# A minibinder against the HTH domain of YdhC

The target was the GntR-type helix-turn-helix (HTH) domain of YdhC, an uncharacterized transcriptional regulator from Bacillus subtilis.

Target sequence: TPYYLQFYNQLKKMIFNGTFKPGERINETQLAKSFGVSRSPIREAMRLLEKDGLLKADDRNGFSITSL

Starting binder, 85 residues: MSEEELEELEEEELMRRAAKAVKAAEKFASPTTIILTALLFAVPIMNMKNPKKLERRFENLVRKAGSKAARELLKAFRNAVKSAQ

A model of the two together, with the target as the first chain:
């Protein structure tokens, strides 16, 4: 199972169990800086969550939680 | 290079990135950033040949930092590992 799908599945679980609040912003660049590595697996997972309607893109580098 | 040597290089890289992430978490200590950072370590670690070894190494590194952000990262990491199993 590719890493981006594993990230996607875990993020989805966290959104559904209320770990993240609606409207909470996720800054891809800040997250990558914290992890110290490439943004690619994060970006792929985020796009899948956007396709599901659980996130929405709000600018070049950010997403926000849309569920609830 | 042998499979063992490649695995060791991958482990060392993950641990170097973990040290950087602890410092970053202290600066950008939002709950969302900490939780997502924990997930970004939990998934690769659980895909290693001996994930329990790496889990322990990560936990020890984060615990050693001793900061409030590090304690939150450790908690989030443990939850992420549990959730993925």
């Amino acid at each position: 199972t590719p890493y981006y799908l594993q990230f996607y599945n875990q993020l989805k679980k966290m959104i559904f169990n209320g770990t993240f609040k609606p409207g909470e912003r996720i800054n891809e660049t800040q997250l990558a800086k914290s992890f110290g590595v490439s943004r690619s697996p994060i970006r792929e997972a985020m796009r899948l969550l956007e396709k599901d309607g659980l996130l929405k893109a709000d600018d070049r580098n950010g997403f926000s939680i849309t569920s609830l | 290079m042998s499979e063992e040597e490649l695995e060791e290089l991958e482990e060392e890289e993950l641990m170097r990135r973990a040290a950087k992430a602890v410092k970053a978490a202290e600066k950008f200590a939002s709950p969302t950033t900490i939780i997502l950072t924990a997930l970004l370590f939990a998934v690769p670690i659980m895909n290693m040949k001996n994930p329990k070894k790496l889990e322990r190494r990560f936990e020890n590194l984060v615990r050693k930092a001793g900061s409030k952000a590090a304690r939150e990262l450790l908690k989030a990491f443990r939850n992420a590992v549990k959730s993925a199993q």

The site on the target was a largely helical surface, with a hydrophobic centre (F7, L11, M14, F20, I26, L31 and F35) bordered by Y3, Q6, Q10, K13, E24, Q30, K33 and S34. The binder laid helix 2 across the centre, while helices 1 and 4 reached the edges.

All structures and outcomes here were predicted, and none came from a measurement. Each variant was made from the best design so far and compared with it, and edits always refer to binder positions.

## The rim of the interface

With N47W in place, the binder was predicted to underperform the starting design. N47, on helix 2, had rested against target Y3 and hydrogen-bonded to target Q6. The variant could not be placed reliably on the target, perhaps because an indole was too bulky to replace the small amide.

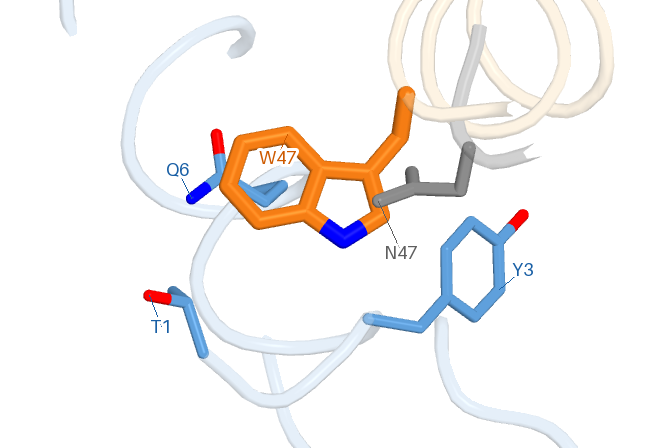
N47W beside target T1, Y3 and Q6, with the old side chain in gray, the new one in orange and target residues in blue. Only one of the repeated predictions is pictured each time, with dashes for its possible hydrogen bonds; the text counts only contacts that most of the models share.

Per the model, K20R, A24I and S83M together probably left recognition of the target intact. On helix 1, position 20 lost a marginal contact with target S34, while I24 reached target K33 as well as S34. On helix 4, M83 traded a backbone hydrogen bond to target K13 for packing against K13 and M14. Gains and losses may have cancelled, and the edits were not kept.

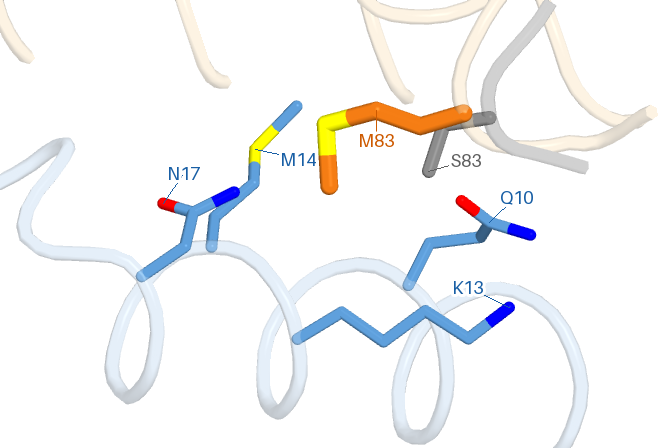
S83M with target Q10, K13, M14 and N17.

Once R17M and F41W were introduced, the predicted interaction weakened. R17 on helix 1 had lain against target V37, and F41 on helix 2 against target F35. No dependable binding geometry emerged, so the effects of the lost charge and the larger ring could not be separated.

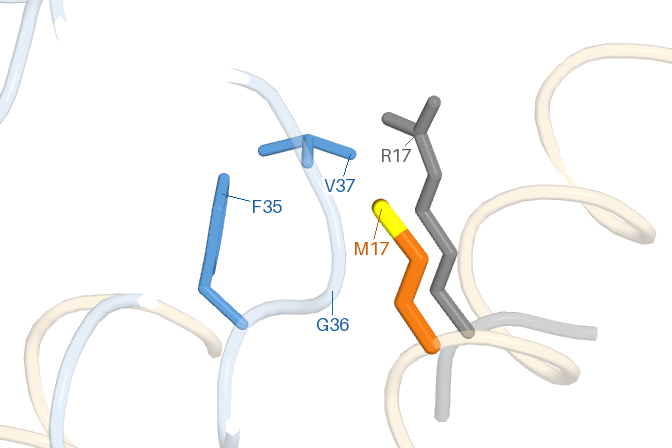
R17M with target F35, G36 and V37.

## Helix 2 and its neighbours

When the binder acquired L40I, the modelled complex was about as stable as before. L40, in the middle of helix 2, had touched target F7, L31, F35 and I42, of which the β-branched isoleucine retained only I42. Binder A21 and A24 now met target F35, which may have compensated. Leucine stayed.

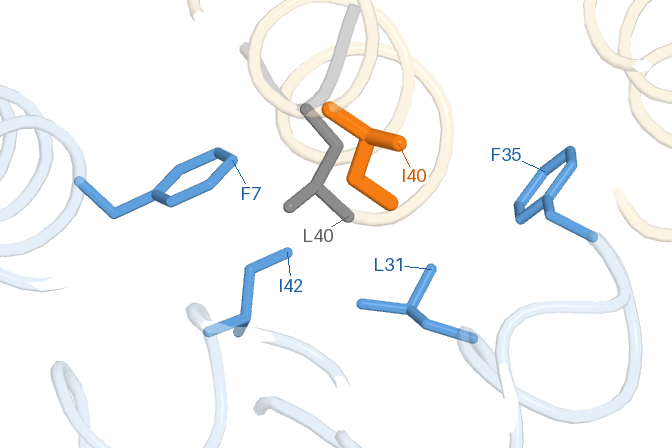
L40I with target F7, L31, F35 and I42.

With N47Y in place, the binder fell behind the starting design in the prediction. Where asparagine had engaged target Y3 and Q6, tyrosine left the binder's placement uncertain. Taken with the tryptophan result, this suggested that large aromatic rings fitted poorly here.

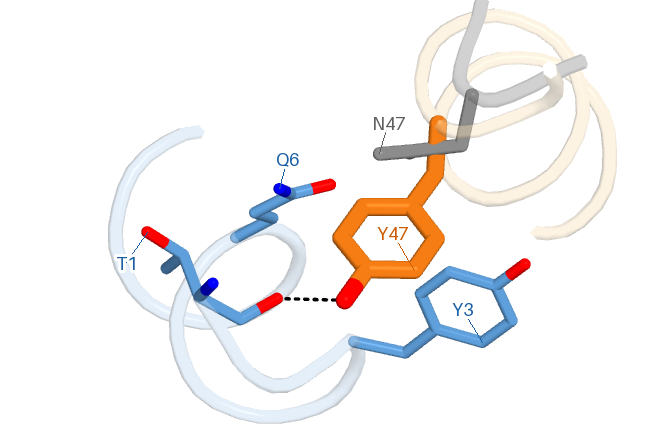
N47Y with target T1, Y3 and Q6.

According to the model, F28G, T37I and E55R probably made little difference to recognition. Glycine removed the loop's packing against target Q30, while I37 settled against target S34, which threonine had only grazed. Position 55, on helix 3, had no lasting target contact in either form. None of the edits was retained.

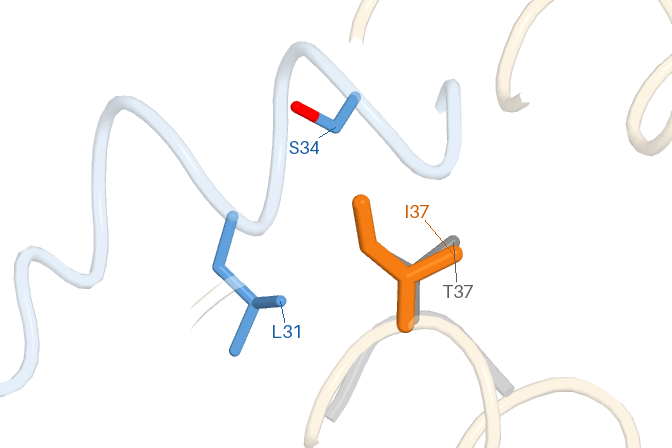
T37I with target L31 and S34.

Once A24I and V43I were introduced, the computed interaction strengthened. I24 added target K33 to its contact with S34, and I43 added target Y3 to Q6 and F7. Binder T33 and T37 also gained packing along the target helix bearing Q30 and S34. The larger side chains plausibly filled spare room, although neither edit was tested alone. Both were carried forward.

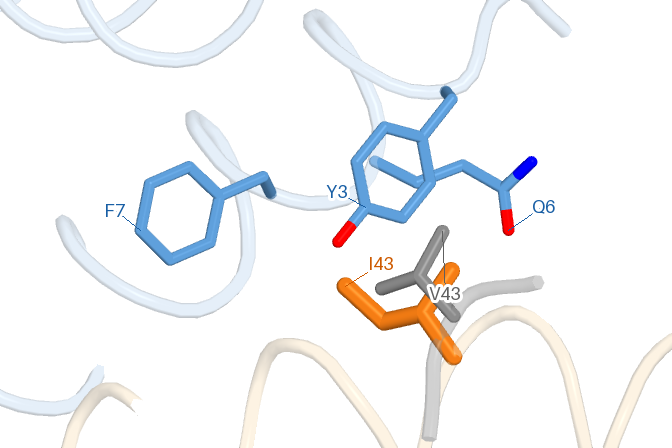
V43I with target Y3, Q6 and F7.

When this new design acquired T37I alone, the complex was predicted to be less stable. Either side chain lay against target S34, but binder T33 lost target Q30 and L31 as other contacts shifted. The edit had been tolerated in the earlier combination, so its cost may have depended on the surrounding residues.

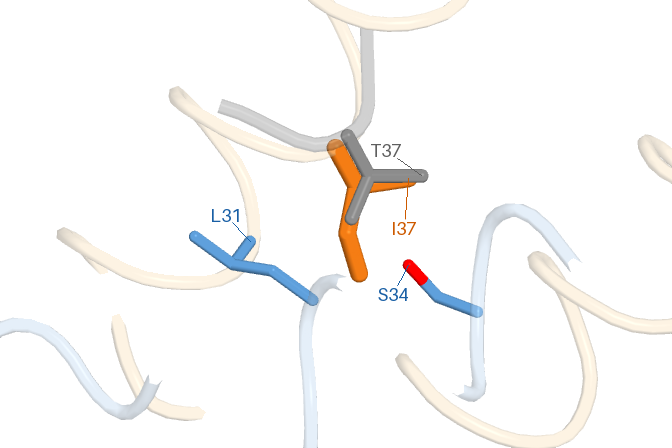
T37I beside target L31 and S34.

With I24H in place, the binder was predicted to match the best design so far. Histidine covered target K33 and S34 as isoleucine had, suggesting that this polar edge accepted side chains of quite different chemistry. Isoleucine was retained.

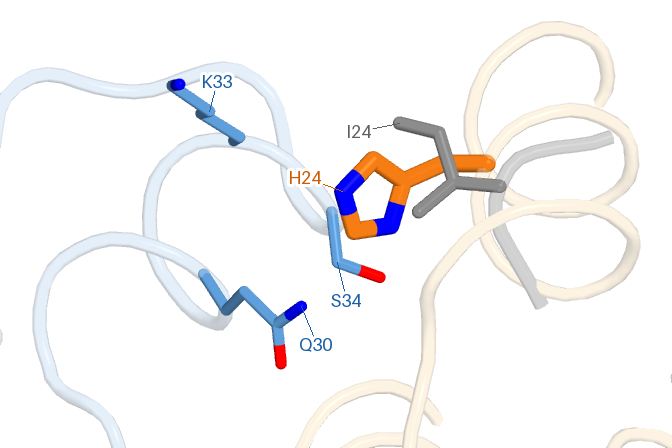
I24H with target Q30, K33 and S34.

## The flanks of the hydrophobic centre

Per the model, A25H, F28G and S83M together probably enhanced recognition. H25 on helix 1 formed a hydrogen bond to target S34, where alanine had made no stable contact. G28 preserved the loop's backbone hydrogen bond to target Q30. M83 kept its backbone bond to target K13 and added packing against K13 and M14.

F28G and S83M had each appeared in a neutral combination, which hinted at a role for histidine, but no variant isolated it. All three edits were carried forward.

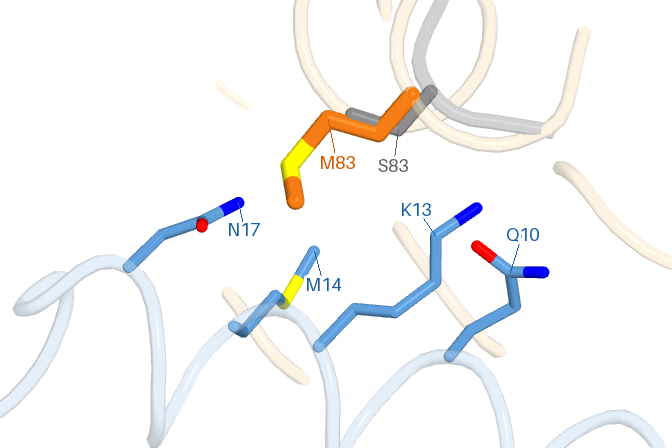
S83M beside target Q10, K13, M14 and N17.

Once A84M was introduced, the predicted interaction strengthened. Near the end of helix 4, alanine had scarcely reached target Q10, whereas methionine packed against it. A long, flexible side chain probably suited the glutamine's methylene groups. The edit was kept.

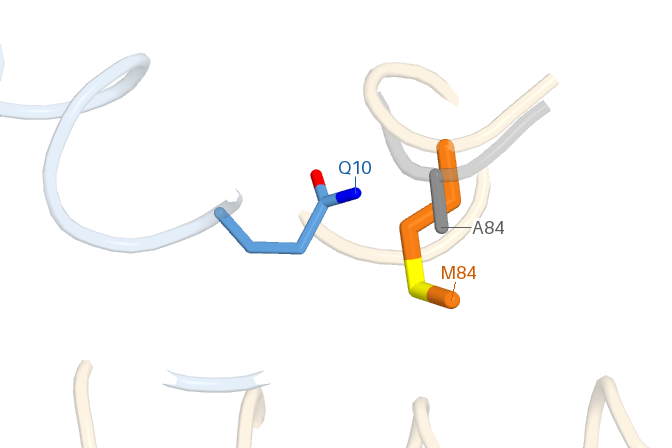
A84M with target Q10.

When the binder acquired I24S and T32R, the modelled complex became less stable. Serine let go of target K33 and only brushed S34. At the start of helix 2, T32 had touched target F20 and I26 and hydrogen-bonded to target E24. Arginine lay against target F20 and E24 and bonded to the backbone of R25, but missed I26. Lost packing at either position could have been responsible.

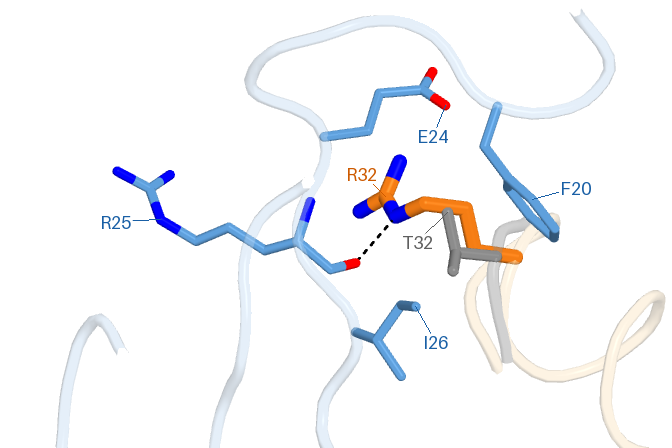
T32R with target F20, E24, R25 and I26.

## Around target F35 and Q10

With P44A in place, the binder was predicted to outperform the best design so far. Proline had contacted target Y3, whereas alanine met target F35, and binder R17 gained packing on that same ring. Removing a proline from helix 2 may have let it sit more comfortably on the site. The edit was carried forward.

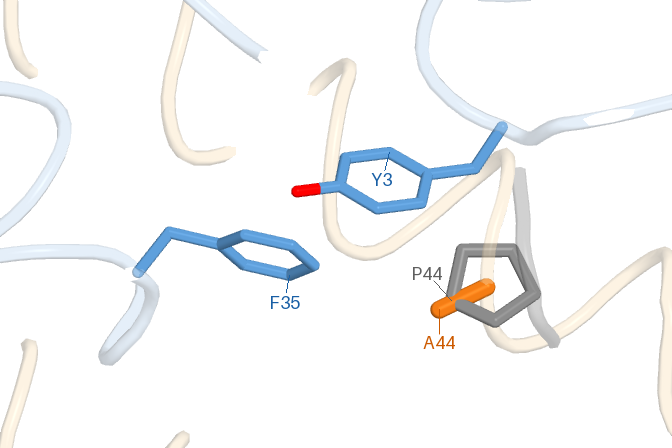
P44A with target Y3 and F35.

In the model, R17L probably impaired recognition. Arginine had both packed against target F35 and hydrogen-bonded to its backbone. Leucine, shorter and without a side-chain donor, merely skimmed target S34, F35 and G36, and binder A44 lost F35 too. New contacts from binder M1 apparently did not make up the difference.

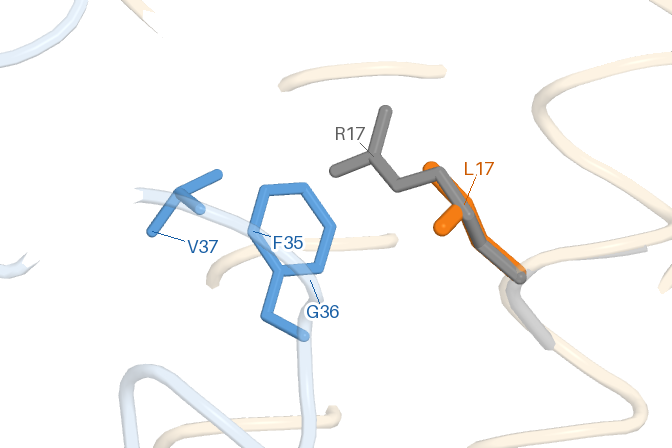
R17L with target F35, G36 and V37.

Once M84Y was introduced, the computed interaction persisted essentially unaltered. Tyrosine replaced packing against target Q10 with a hydrogen bond to target Q6, while binder M83 shifted from target Q10 to K13. The exchange seemed roughly even, and methionine stayed.

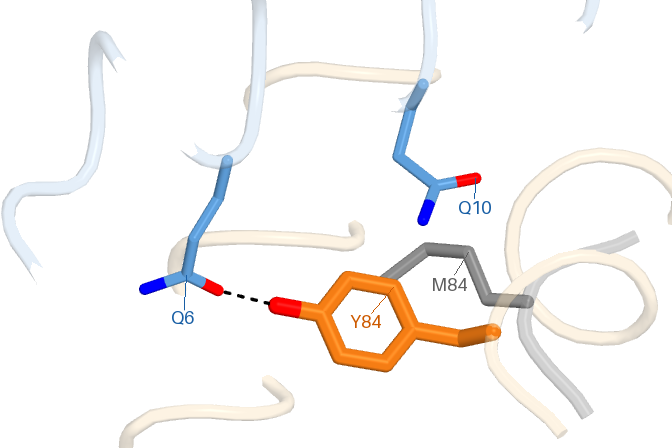
M84Y with target Q6 and Q10.

## The loop and the start of helix 2

When the binder acquired S30N and T32D, the complex was predicted to be less stable. Loop position 30 remained at the fringe of the interface. D32 kept target F20 but lost I26, and placed a negative charge close to target E24. Repulsion was a plausible cause, though the edits were not separated and binder H25 also lost its bond to target S34.

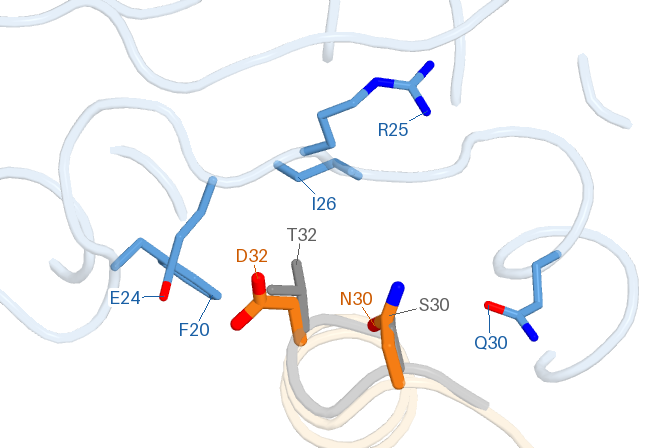
T32D and S30N with target F20, E24, R25, I26 and Q30.

With A29S and E72K in place, the modelled binder underperformed the best design so far. Loop position 29 made only glancing contact before and after, and position 72 on helix 4 made no steady contact, so neither directly explained the result. Elsewhere, binder I24, H25 and T32 lost contacts with target K33, S34 and I26, respectively, while the far end of helix 2 gained packing.

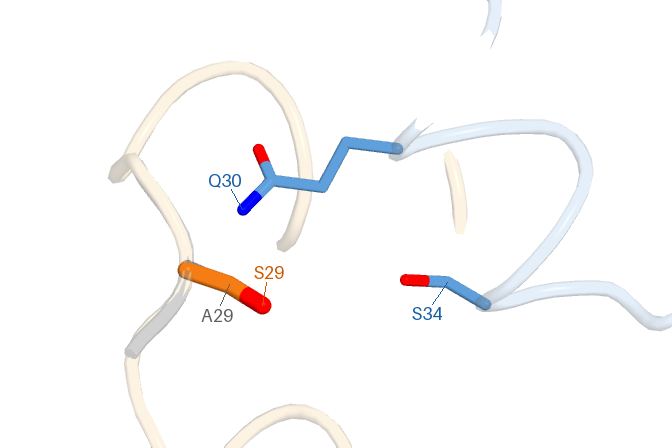
A29S with target Q30 and S34.

Per the model, R17Q, T32Y and T37M together probably impaired recognition severely. Q17 kept the hydrogen bond to the backbone of target F35 but no longer packed against that residue. Y32 held target F20 but left I26 for K21 and E24, bonding to the K21 backbone. M37 only grazed target S34, where threonine had packed, and binder I35 lost target F20. Loosened packing at several places may have added up, and no single edit could be blamed.

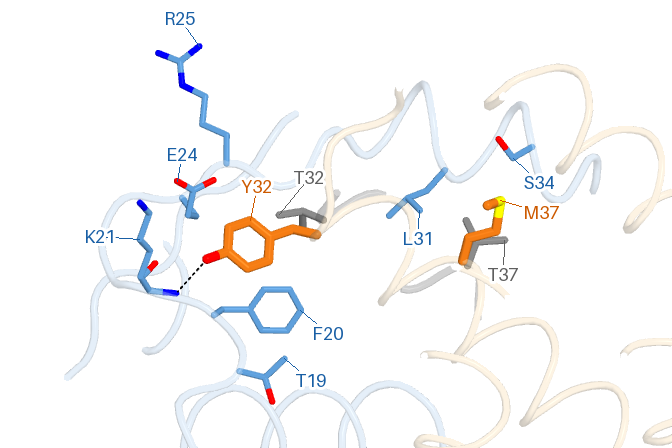
T32Y and T37M with target T19, F20, K21, E24, R25, L31 and S34.

## The interface as a whole

The best design overall carried A24I, A25H, F28G, V43I, P44A, S83M and A84M. It was predicted to be far better than the start, and its interface was modelled with confidence.

Final sequence: MSEEELEELEEEELMRRAAKAVKIHEKGASPTTIILTALLFAIAIMNMKNPKKLERRFENLVRKAGSKAARELLKAFRNAVKMMQ

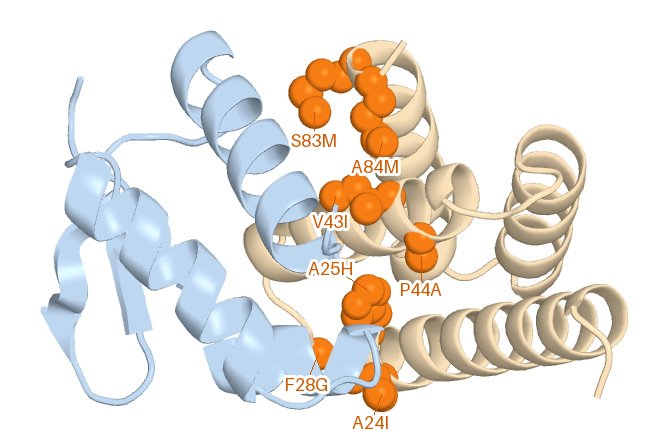
The final complex, with the target in pale blue, the binder in pale orange and side chains that differ from the start as orange spheres.

The predictions favored a hydrophobic face on binder helix 2, with I35, L36, L39, L40, F41 and I43 covering the target's nonpolar centre. The first three were never varied, so their importance was inferred from contacts alone. Binder position 40 tolerated isoleucine, and position 44 did better with alanine than proline.

Around that face, they favored binder side chains able to reach the rim: arginine at 17 to pack against and hydrogen-bond to target F35, isoleucine or histidine at 24 beside target K33, and methionine or tyrosine at 84 near target Q10 and Q6. Binder H25, G28 and M83 were favored as a group, as were I24 and I43.

Small, neutral polar residues remained the preferred choices at binder T32, T37 and N47. The predictions argued against large aromatics at 47, leucine at 17 and, depending on context, isoleucine at 37. On the evidence of combined edits only, they also disfavored charged or bulky residues at 32, each of which gave up the contact with target I26.